Designing a minibinder against a bacterial superoxide dismutase family protein

The most distinctive residue of this site is a histidine in a histidine-rich target loop, where two helices of the starting binder meet it. The target is a superoxide dismutase family protein from an Alphaproteobacteria bacterium, and the binder is an 87-residue helical miniprotein. None of these binders has been made or assayed, so all structures and binding effects are predictions.

Target sequence: MRSSSLIFCSLIFSTIPLTHAKACDEHDKHASHPLASASATLMDQAKKELGTLSLRETPNGILAQIHVEHTPAGWHGIHIHAQGLCAQGDFADAGAHASQQPHKDHQHITSHGFLVKDGYHSGDMPNIWVHKDGTARVDFFLPHQTLATFLDEDGAAVILHAQKDDYQSQPAGNAGARIACGVLNKR

Starting binder: MSRERRRELRRRLMEVYAELSRIADNGEVNRGEFEEALRKLEEILEEYAEDIPEEDREEMEEIIESGNPLLIAELQRYMFRNIRRLE

The predicted pose of the binder on its target:
């Protein structure tokens, strides 16, 4: 236990107003965030490490970098999911795709997918192509986003799906089973 | 609330939570499966009304009444807050 002697000499009435001259250096702070990074280690259902997704904030959005090995060849959907959990064997505990913060007016809901007019979810990402040797290395950009979008108190997980995201089917692009999961950790 | 009742509530919430995740992965949502999952949740909310904060219960009921699968993630957020609280 931290030493907690909160001995403030209680100023019951004593108010000595010490007004710093309101400094002319007062900032109107724009809604800017410190530049940050996060990463997830992708583990398949047999707990084999497949690779990583890293996310790096930039002034213009998030740079995402994916590197996998030992992964089935072909197209795979990859998404950020709303819960930072990968404990169930089919990764159902990661929940659905991450979307914008819940809105008290439920009528302002975005749809899944880059191909739809009222798309897309914050956690939507382009498919990756895995080569015959089981490897992929992909960079892409998520414009106008910050890590705060994903890393609330529920956390976030990255999910690799068995099939490609068709970028339009609701609610998840028909990407199929979750074949790998990684909890997204701020660095 | 008894230890047994708390464990049972948490278990039932987790079961529906996981069902909703699986439903969301399948392209166009199977309407029958989704409606059944929502019915199960509604039964939980009625049976355990005094064990779930009123604000959370009201938000979940509103989503259930909408029947909108685009709100699965929001529904799951309220469910997961309660799963965590009951641990």
């Amino acid at each position: 236990m931290r030493s907690s002697s909160l001995i403030f000499c209680s100023l019951i009435f004593s108010t000595i107003p010490l007004t710093h001259a309101k400094a002319c250096d007062e900032h109107d702070k724009h809604a800017s965030h410190p530049l940050a990074s996060a990463s997830a280690t992708l583990m398949d259902q047999a707990k084999k490490e497949l690779g990583t997704l890293s996310l790096r904030e930039t002034p213009n959005g998030i740079l995402a970098q994916i590197h996998v090995e030992h992964t089935p060849a072909g197209w795979h959907g990859i998404h950020i999911h709303a819960q930072g959990l990968c404990a169930q064997g089919d990764f159902a505990d990661a929940g659905a795709h991450a979307s914008q913060q819940p809105h008290k007016d439920h009528q302002h809901i975005t749809s899944h997918g880059f191909l739809v007019k009222d798309g897309y979810h914050s956690g939507d990402m382009p498919n990756i192509w895995v080569h015959k040797d089981g490897t992929a290395r992909v960079d892409f950009f998520l414009p106008h986003q910050t890590l705060a979008t994903f890393l609330d108190e529920d956390g976030a997980a990255v999910i690799l799906h068995a099939q490609k995201d068709d970028y339009q089917s609701q609610p998840a692009g028909n990407a199929g089973a979750r074949i790998a999961c990684g909890v997204l950790n701020k660095r | 609330m008894s230890r047994e009742r708390r464990r049972e509530l948490r278990r039932r919430l987790m079961e529906v939570y996981a069902e909703l995740s699986r439903i969301a992965d399948n392209g166009e949502v199977n309407r029958g499966e989704f409606e059944e999952a929502l019915r199960k949740l509604e039964e939980i909310l009625e049976e355990y009304a005094e064990d779930i904060p009123e604000e959370d219960r009201e938000e979940m009921e509103e989503i259930i009444e909408s029947g909108n699968p685009l709100l699965i993630a929001e529904l799951q957020r309220y469910m997961f807050r309660n799963i965590r609280r009951l641990e």

That histidine is target H106, contacted by binder helices 3 and 4. Helix 1 lies along target D90 to G95 and reaches target R178, while the end of helix 4 faces the target's acidic D152, E153 and D154. Each mutant is built on, and compared with, the working design, meaning the best so far.

1. A73->G removes a helix 4 methyl group that just grazes target A96, H97 and S99. Predicted binding is about the same, and the change is not kept. G73 still brushes target A96, while binder S21 loses its contacts with target G95 and R178. The methyl apparently contributes little.

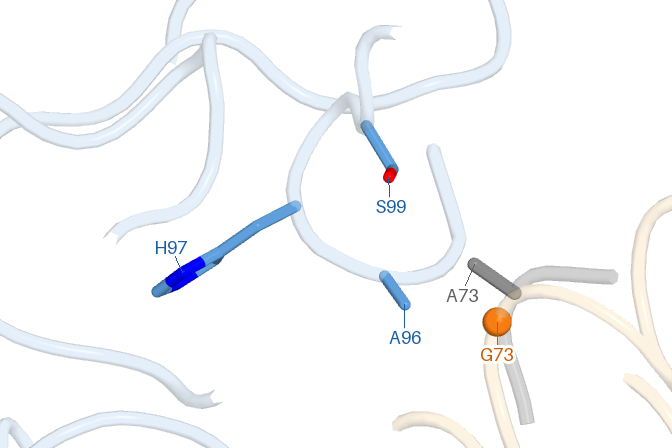
A73->G beside target A96, H97 and S99, with the old side chain gray, the new one orange and target residues blue. The close-ups each come from a single predicted structure, whose polar contacts are dashed; the text follows the consensus of the predictions, so the two can differ.

2. This mutant combines S21->T, L71->Y and E74->V. Binder S21 hydrogen bonds to the backbone of target A92, L71 rests on target H106 and I109, and E74 lies against target P102 and hydrogen bonds to target H106. The calculation strongly disfavors the set and finds no reliable binding arrangement. Valine cannot make the glutamate's hydrogen bond, and the other two changes add bulk at existing contacts, so any of them could be responsible.

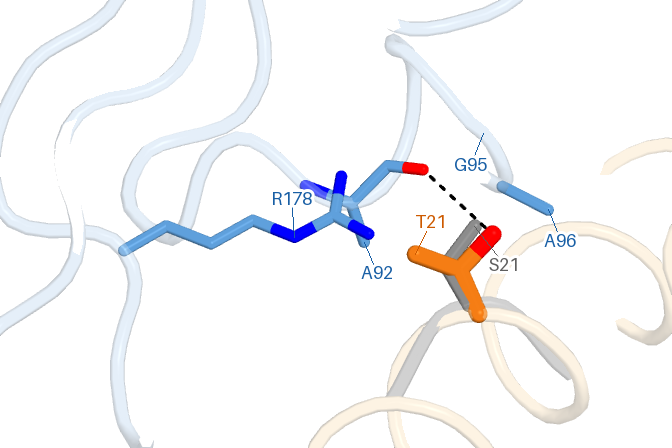
S21->T with target A92, G95, A96 and R178.

3. Q76->R replaces a helix 4 glutamine that hydrogen bonds to the backbone of target A96. The mutant is expected to be a much weaker binder. It has no trustworthy docked position, and this single change is the cause. A compact, neutral amide probably fits against the target backbone where a longer, charged side chain cannot.

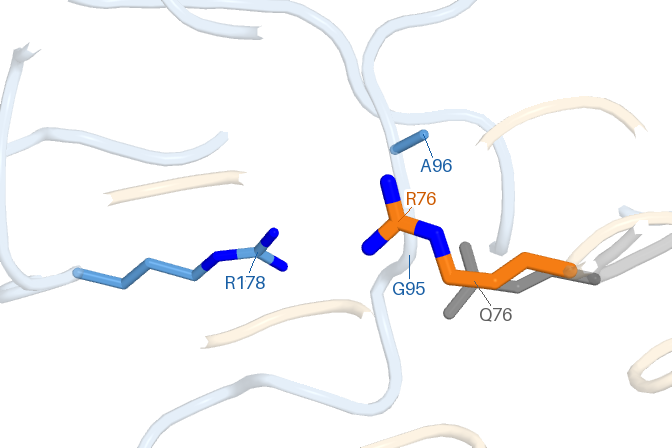
Q76->R with target G95, A96 and R178.

4. G27->P alters the loop after helix 1, where the glycine backbone hydrogen bonds to target N174. The result is a poorer predicted binder. Proline leans on target Q170 and P171, but the hydrogen bond is gone and binder V29 no longer touches target P171. The rigid ring likely reshapes the loop, costing more than its new packing returns.

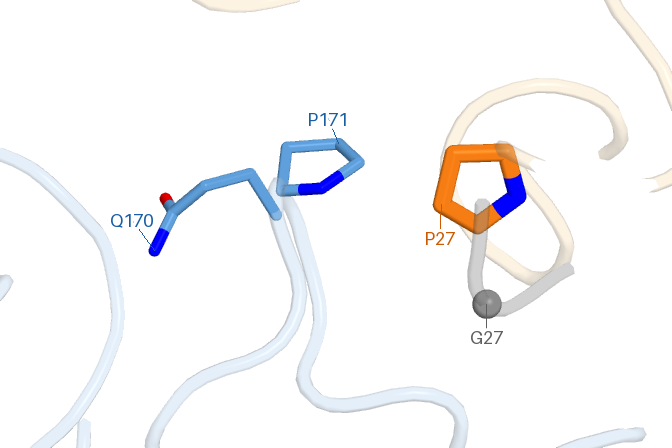
G27->P near target Q170 and P171, with the old binder laid onto the new pose.

5. Next come D25->K, E59->A and I63->V. Binder D25 forms a salt bridge with target R178, while in helix 3, E59 skims target H106 and I63 sits against it. This mutant is heavily disfavored by the calculation, which cannot place it with confidence. Lysine facing an arginine is the obvious suspect, though trimming the side chains around the histidine may also hurt.

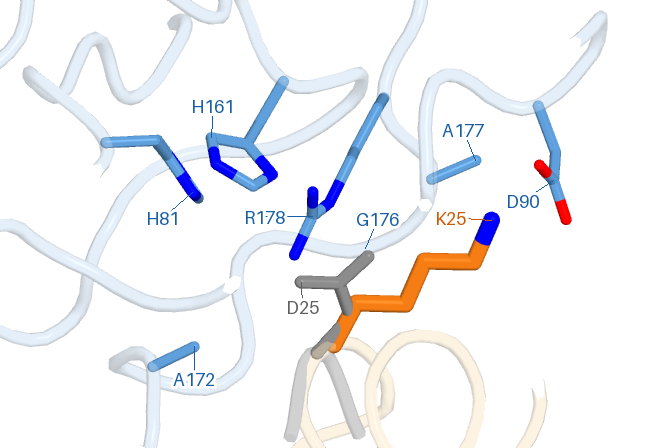
D25->K among target H81, D90, H161, A172, G176, A177 and R178.

6. S21->T, D25->S and L70->F change the serine on target A92, the aspartate paired with target R178, and a leucine resting on target I109 and Q170. A far weaker binder is expected. Again no dependable complex emerges. Serine gives up the negative charge, and threonine or phenylalanine may crowd their neighbors, but the effects cannot be separated.

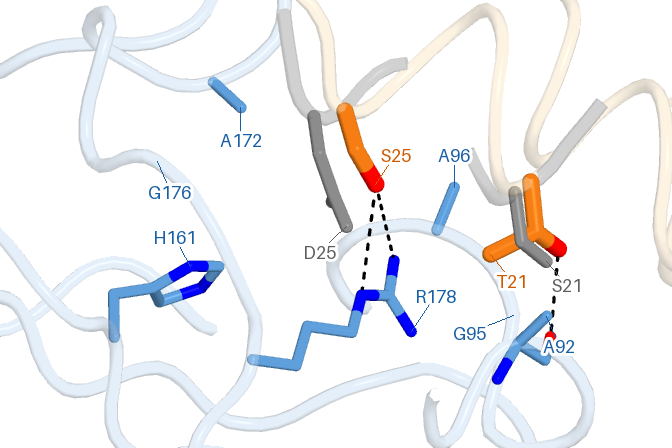
S21->T and D25->S with target A92, G95, A96, H161, A172, G176 and R178.

7. This mutant carries Y17->H, E28->K and E74->R. Binder Y17 lies on target Q83, D93 and G95, E28 grazes target Q170, and E74 contacts target P102 and H106. The calculation favors it, and all three changes enter the working design. H17 hydrogen bonds to target Q83 and still rests on target D93, while neither K28 nor R74 holds a steady contact in this model. The smaller polar ring may suit its polar neighbors, or losing two glutamates may help near the target's acidic residues. No change can be credited alone.

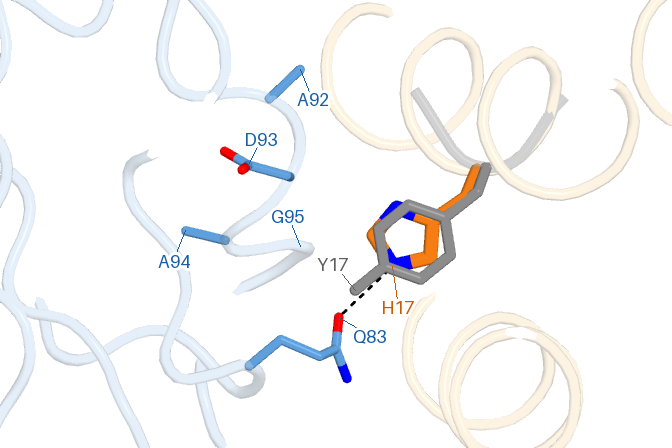
Y17->H with target Q83, A92, D93, A94 and G95.

8. H17->Y, G27->S and R74->Q alter the histidine bonded to target Q83, the glycine bonded to target N174, and an arginine with no steady partner. Together they give a poorer predicted binder. Y17 also hydrogen bonds to target Q83, S27 adds a side-chain bond to target N174, and Q74 skirts target Q101, P102 and K104. Binder R84 loses its bond to the backbone of target E153, but otherwise the contacts offer little explanation.

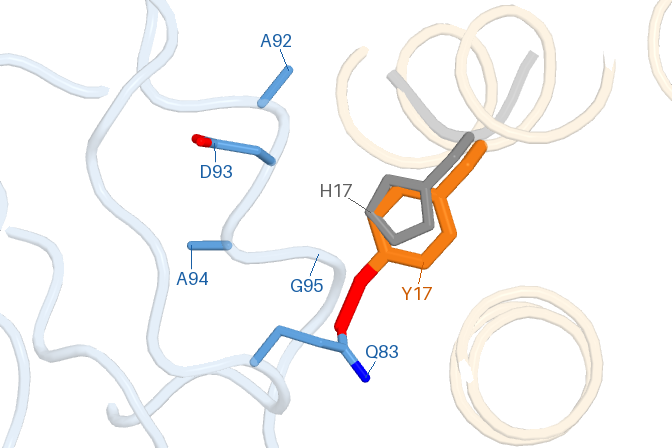
H17->Y with target Q83, A92, D93, A94 and G95.

9. D25->I puts a hydrophobic side chain in place of the salt-bridge partner of target R178. It is strongly disfavored by the calculation. Isoleucine still lies against the arginine but cannot balance its charge. This isolated change suggests that the ion pair is what matters, consistent with the lysine and serine in mutants 5 and 6.

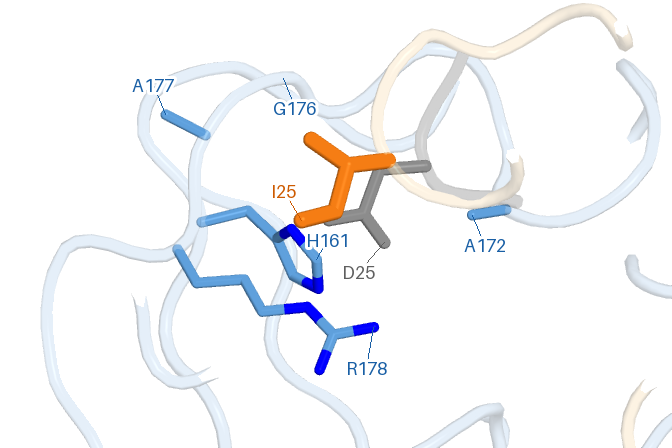
D25->I with target H161, A172, G176, A177 and R178.

10. Here the changes are A18->L, R22->F and L71->I. Binder A18 lightly touches target Q88 and A92, R22 pairs with target D90 and rests on target A92, and L71 contacts target I109. The mutant is a much poorer predicted binder. L18 presses on target Q88, A92 and D93, I71 keeps the old contact, and F22 has no lasting partner. Binder H17 also switches from target Q83 to the backbone of target D93. The lost salt bridge and crowding at position 18 are both plausible causes.

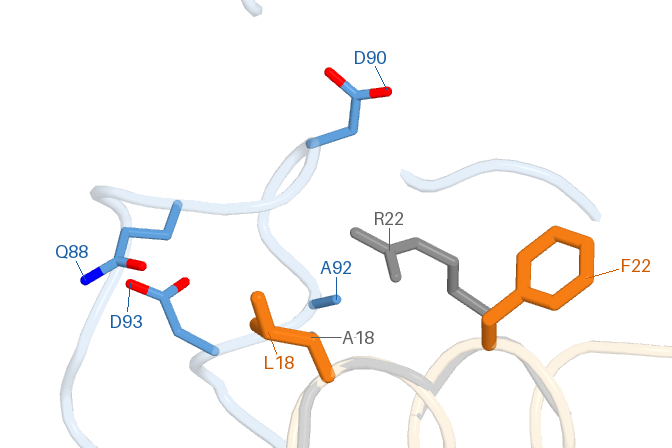
A18->L and R22->F with target Q88, D90, A92 and D93.

11. S66->I replaces a helix 3 serine that has no steady contact with the target. This one is expected to be a stronger binder and becomes the working design. I66 settles against target H106, binder E62 and I63 now pack there too, and E59 hydrogen bonds to it, although R84 loses its bond to the target E153 backbone. The isoleucine probably gives the histidine ring a nonpolar surface to lie on, drawing helix 3 into closer contact.

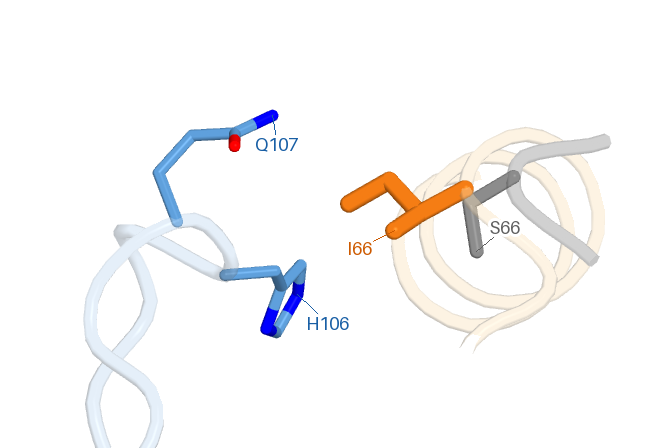
S66->I beside target H106 and Q107.

12. N26->L, A73->Y and R74->S come together. Binder N26 grazes target N174, and A73 grazes target A96 and H97. In the current working design, R74 hydrogen bonds to target H106 and to the backbone of target H103, D105 and H108. The calculation disfavors the mutant. Y73 reaches target A98, S99 and Q101, but L26 finds no stable partner and S74 only brushes target H106. Serine is likely too short to replace the arginine's bonds, though the other changes may share the cost.

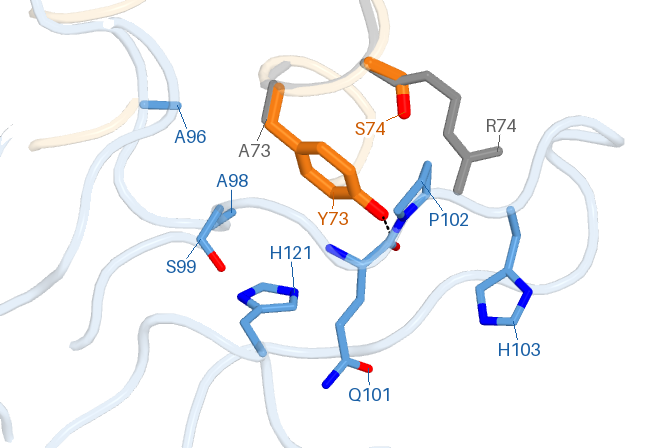
R74->S and A73->Y with target A96, A98, S99, Q101, P102, H103 and H121.

13. N26->A, A73->G and N82->Q affect the residue grazing target N174, the one grazing target A96 and H97, and one with no steady contact. The outcome is a better predicted binder, and all three are carried forward. G73 brushes target A96, and neither A26 nor Q82 engages the target. Binder Y78 gains packing on target H106, while S21, D25 and N68 each lose some packing. A73->G alone made no clear difference in mutant 1, on a different background, and the contacts do not readily explain this gain.

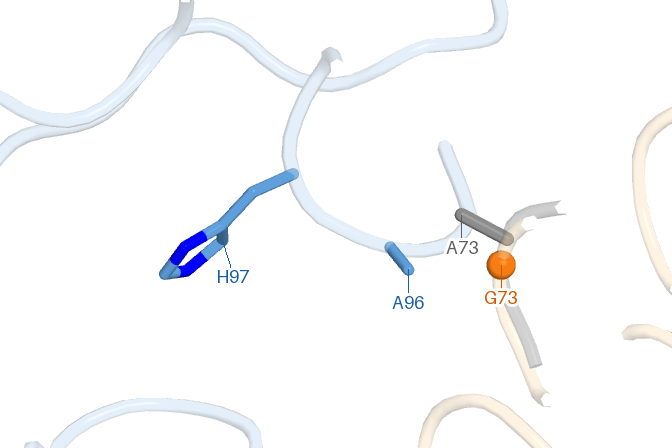
A73->G beside target A96 and H97.

14. This set is A18->F, R74->S and Y78->E. Binder A18 lightly touches target Q88 and A92, R74 bonds to the target's histidine loop, and Y78 rests on target H106. The mutant is expected to be a much weaker binder. F18 lies on target Q88, A92 and D93, S74 merely skims target Q101, and E78 hydrogen bonds to target H103. Binder R77 loses its salt bridge to target D152, and H17 shifts as in mutant 10, hinting that bulk at position 18 displaces it. Losing the arginine and tyrosine from the loop contact probably adds to the damage.

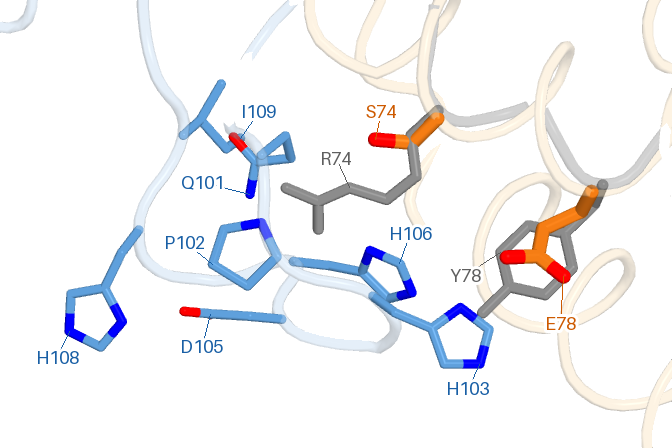
R74->S and Y78->E with target Q101, P102, H103, D105, H106, H108 and I109.

15. N68->V, R74->Q and Q76->R replace a loop asparagine grazing target I109, the arginine bonded to the histidine loop, and the glutamine on target G95 and A96. The calculation disfavors this by a wide margin. No convincing bound arrangement appears. Q76->R did the same by itself in mutant 3 and may be enough here.

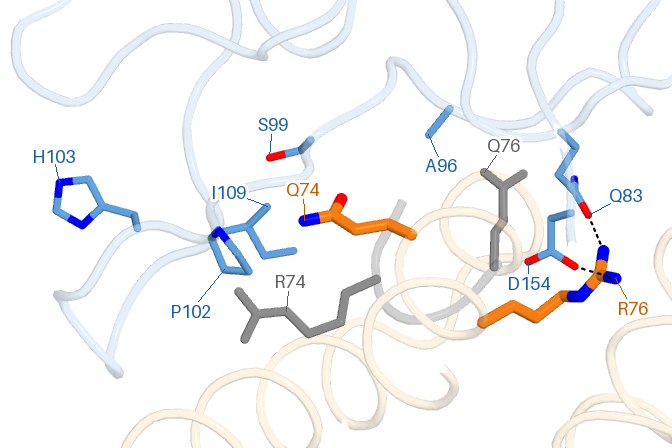
R74->Q and Q76->R with target Q83, A96, S99, P102, H103, I109 and D154.

The best design is mutant 13, carrying Y17->H, N26->A, E28->K, S66->I, A73->G, E74->R and N82->Q. It is a far better predicted binder than the start, and its interface is modelled with confidence.

Final binder: MSRERRRELRRRLMEVHAELSRIADAGKVNRGEFEEALRKLEEILEEYAEDIPEEDREEMEEIIEIGNPLLIGRLQRYMFRQIRRLE

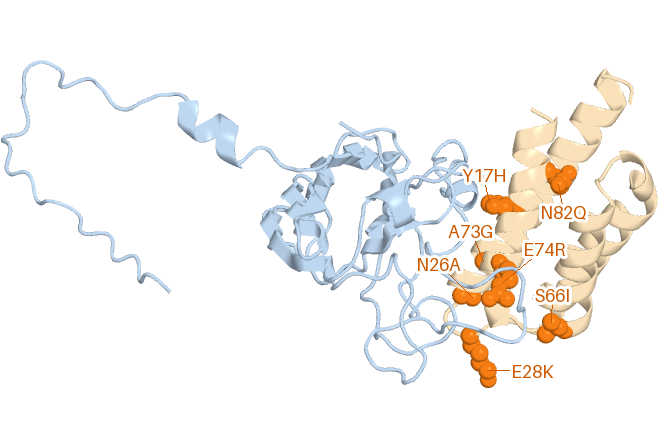
The whole final complex, with the target pale blue, the binder pale orange and side chains that differ from the start as orange spheres.

For this target, the predictions favor a binder that surrounds target H106, with isoleucine at binder position 66 supported by E59, E62, I63 and Y78. A long hydrogen-bond donor, R74, appears to suit the backbone of that loop, although it was never changed alone. They also favor an acidic residue at binder position 25 facing target R178, a neutral amide at 76 against the target A96 backbone, and glycine over proline at 27.

The other contacts are less well tested. Binder H17 and S21 offer modest polar groups to target Q83 and A92, R22 pairs with target D90, and R77 and R84 meet the acidic target stretch from D152 to D154. Binder L70 and L71 supply nonpolar packing on target I109, as F80 does on target L85.

The clearest things to avoid are losing the charge at binder position 25, arginine at 76 and proline at 27. Bulk at 18, threonine at 21 and replacing R74 are also suspect, though only from combined changes. Extra hydrophobic contact is favored beside target H106, but is not predicted to make up for a lost salt bridge or backbone hydrogen bond.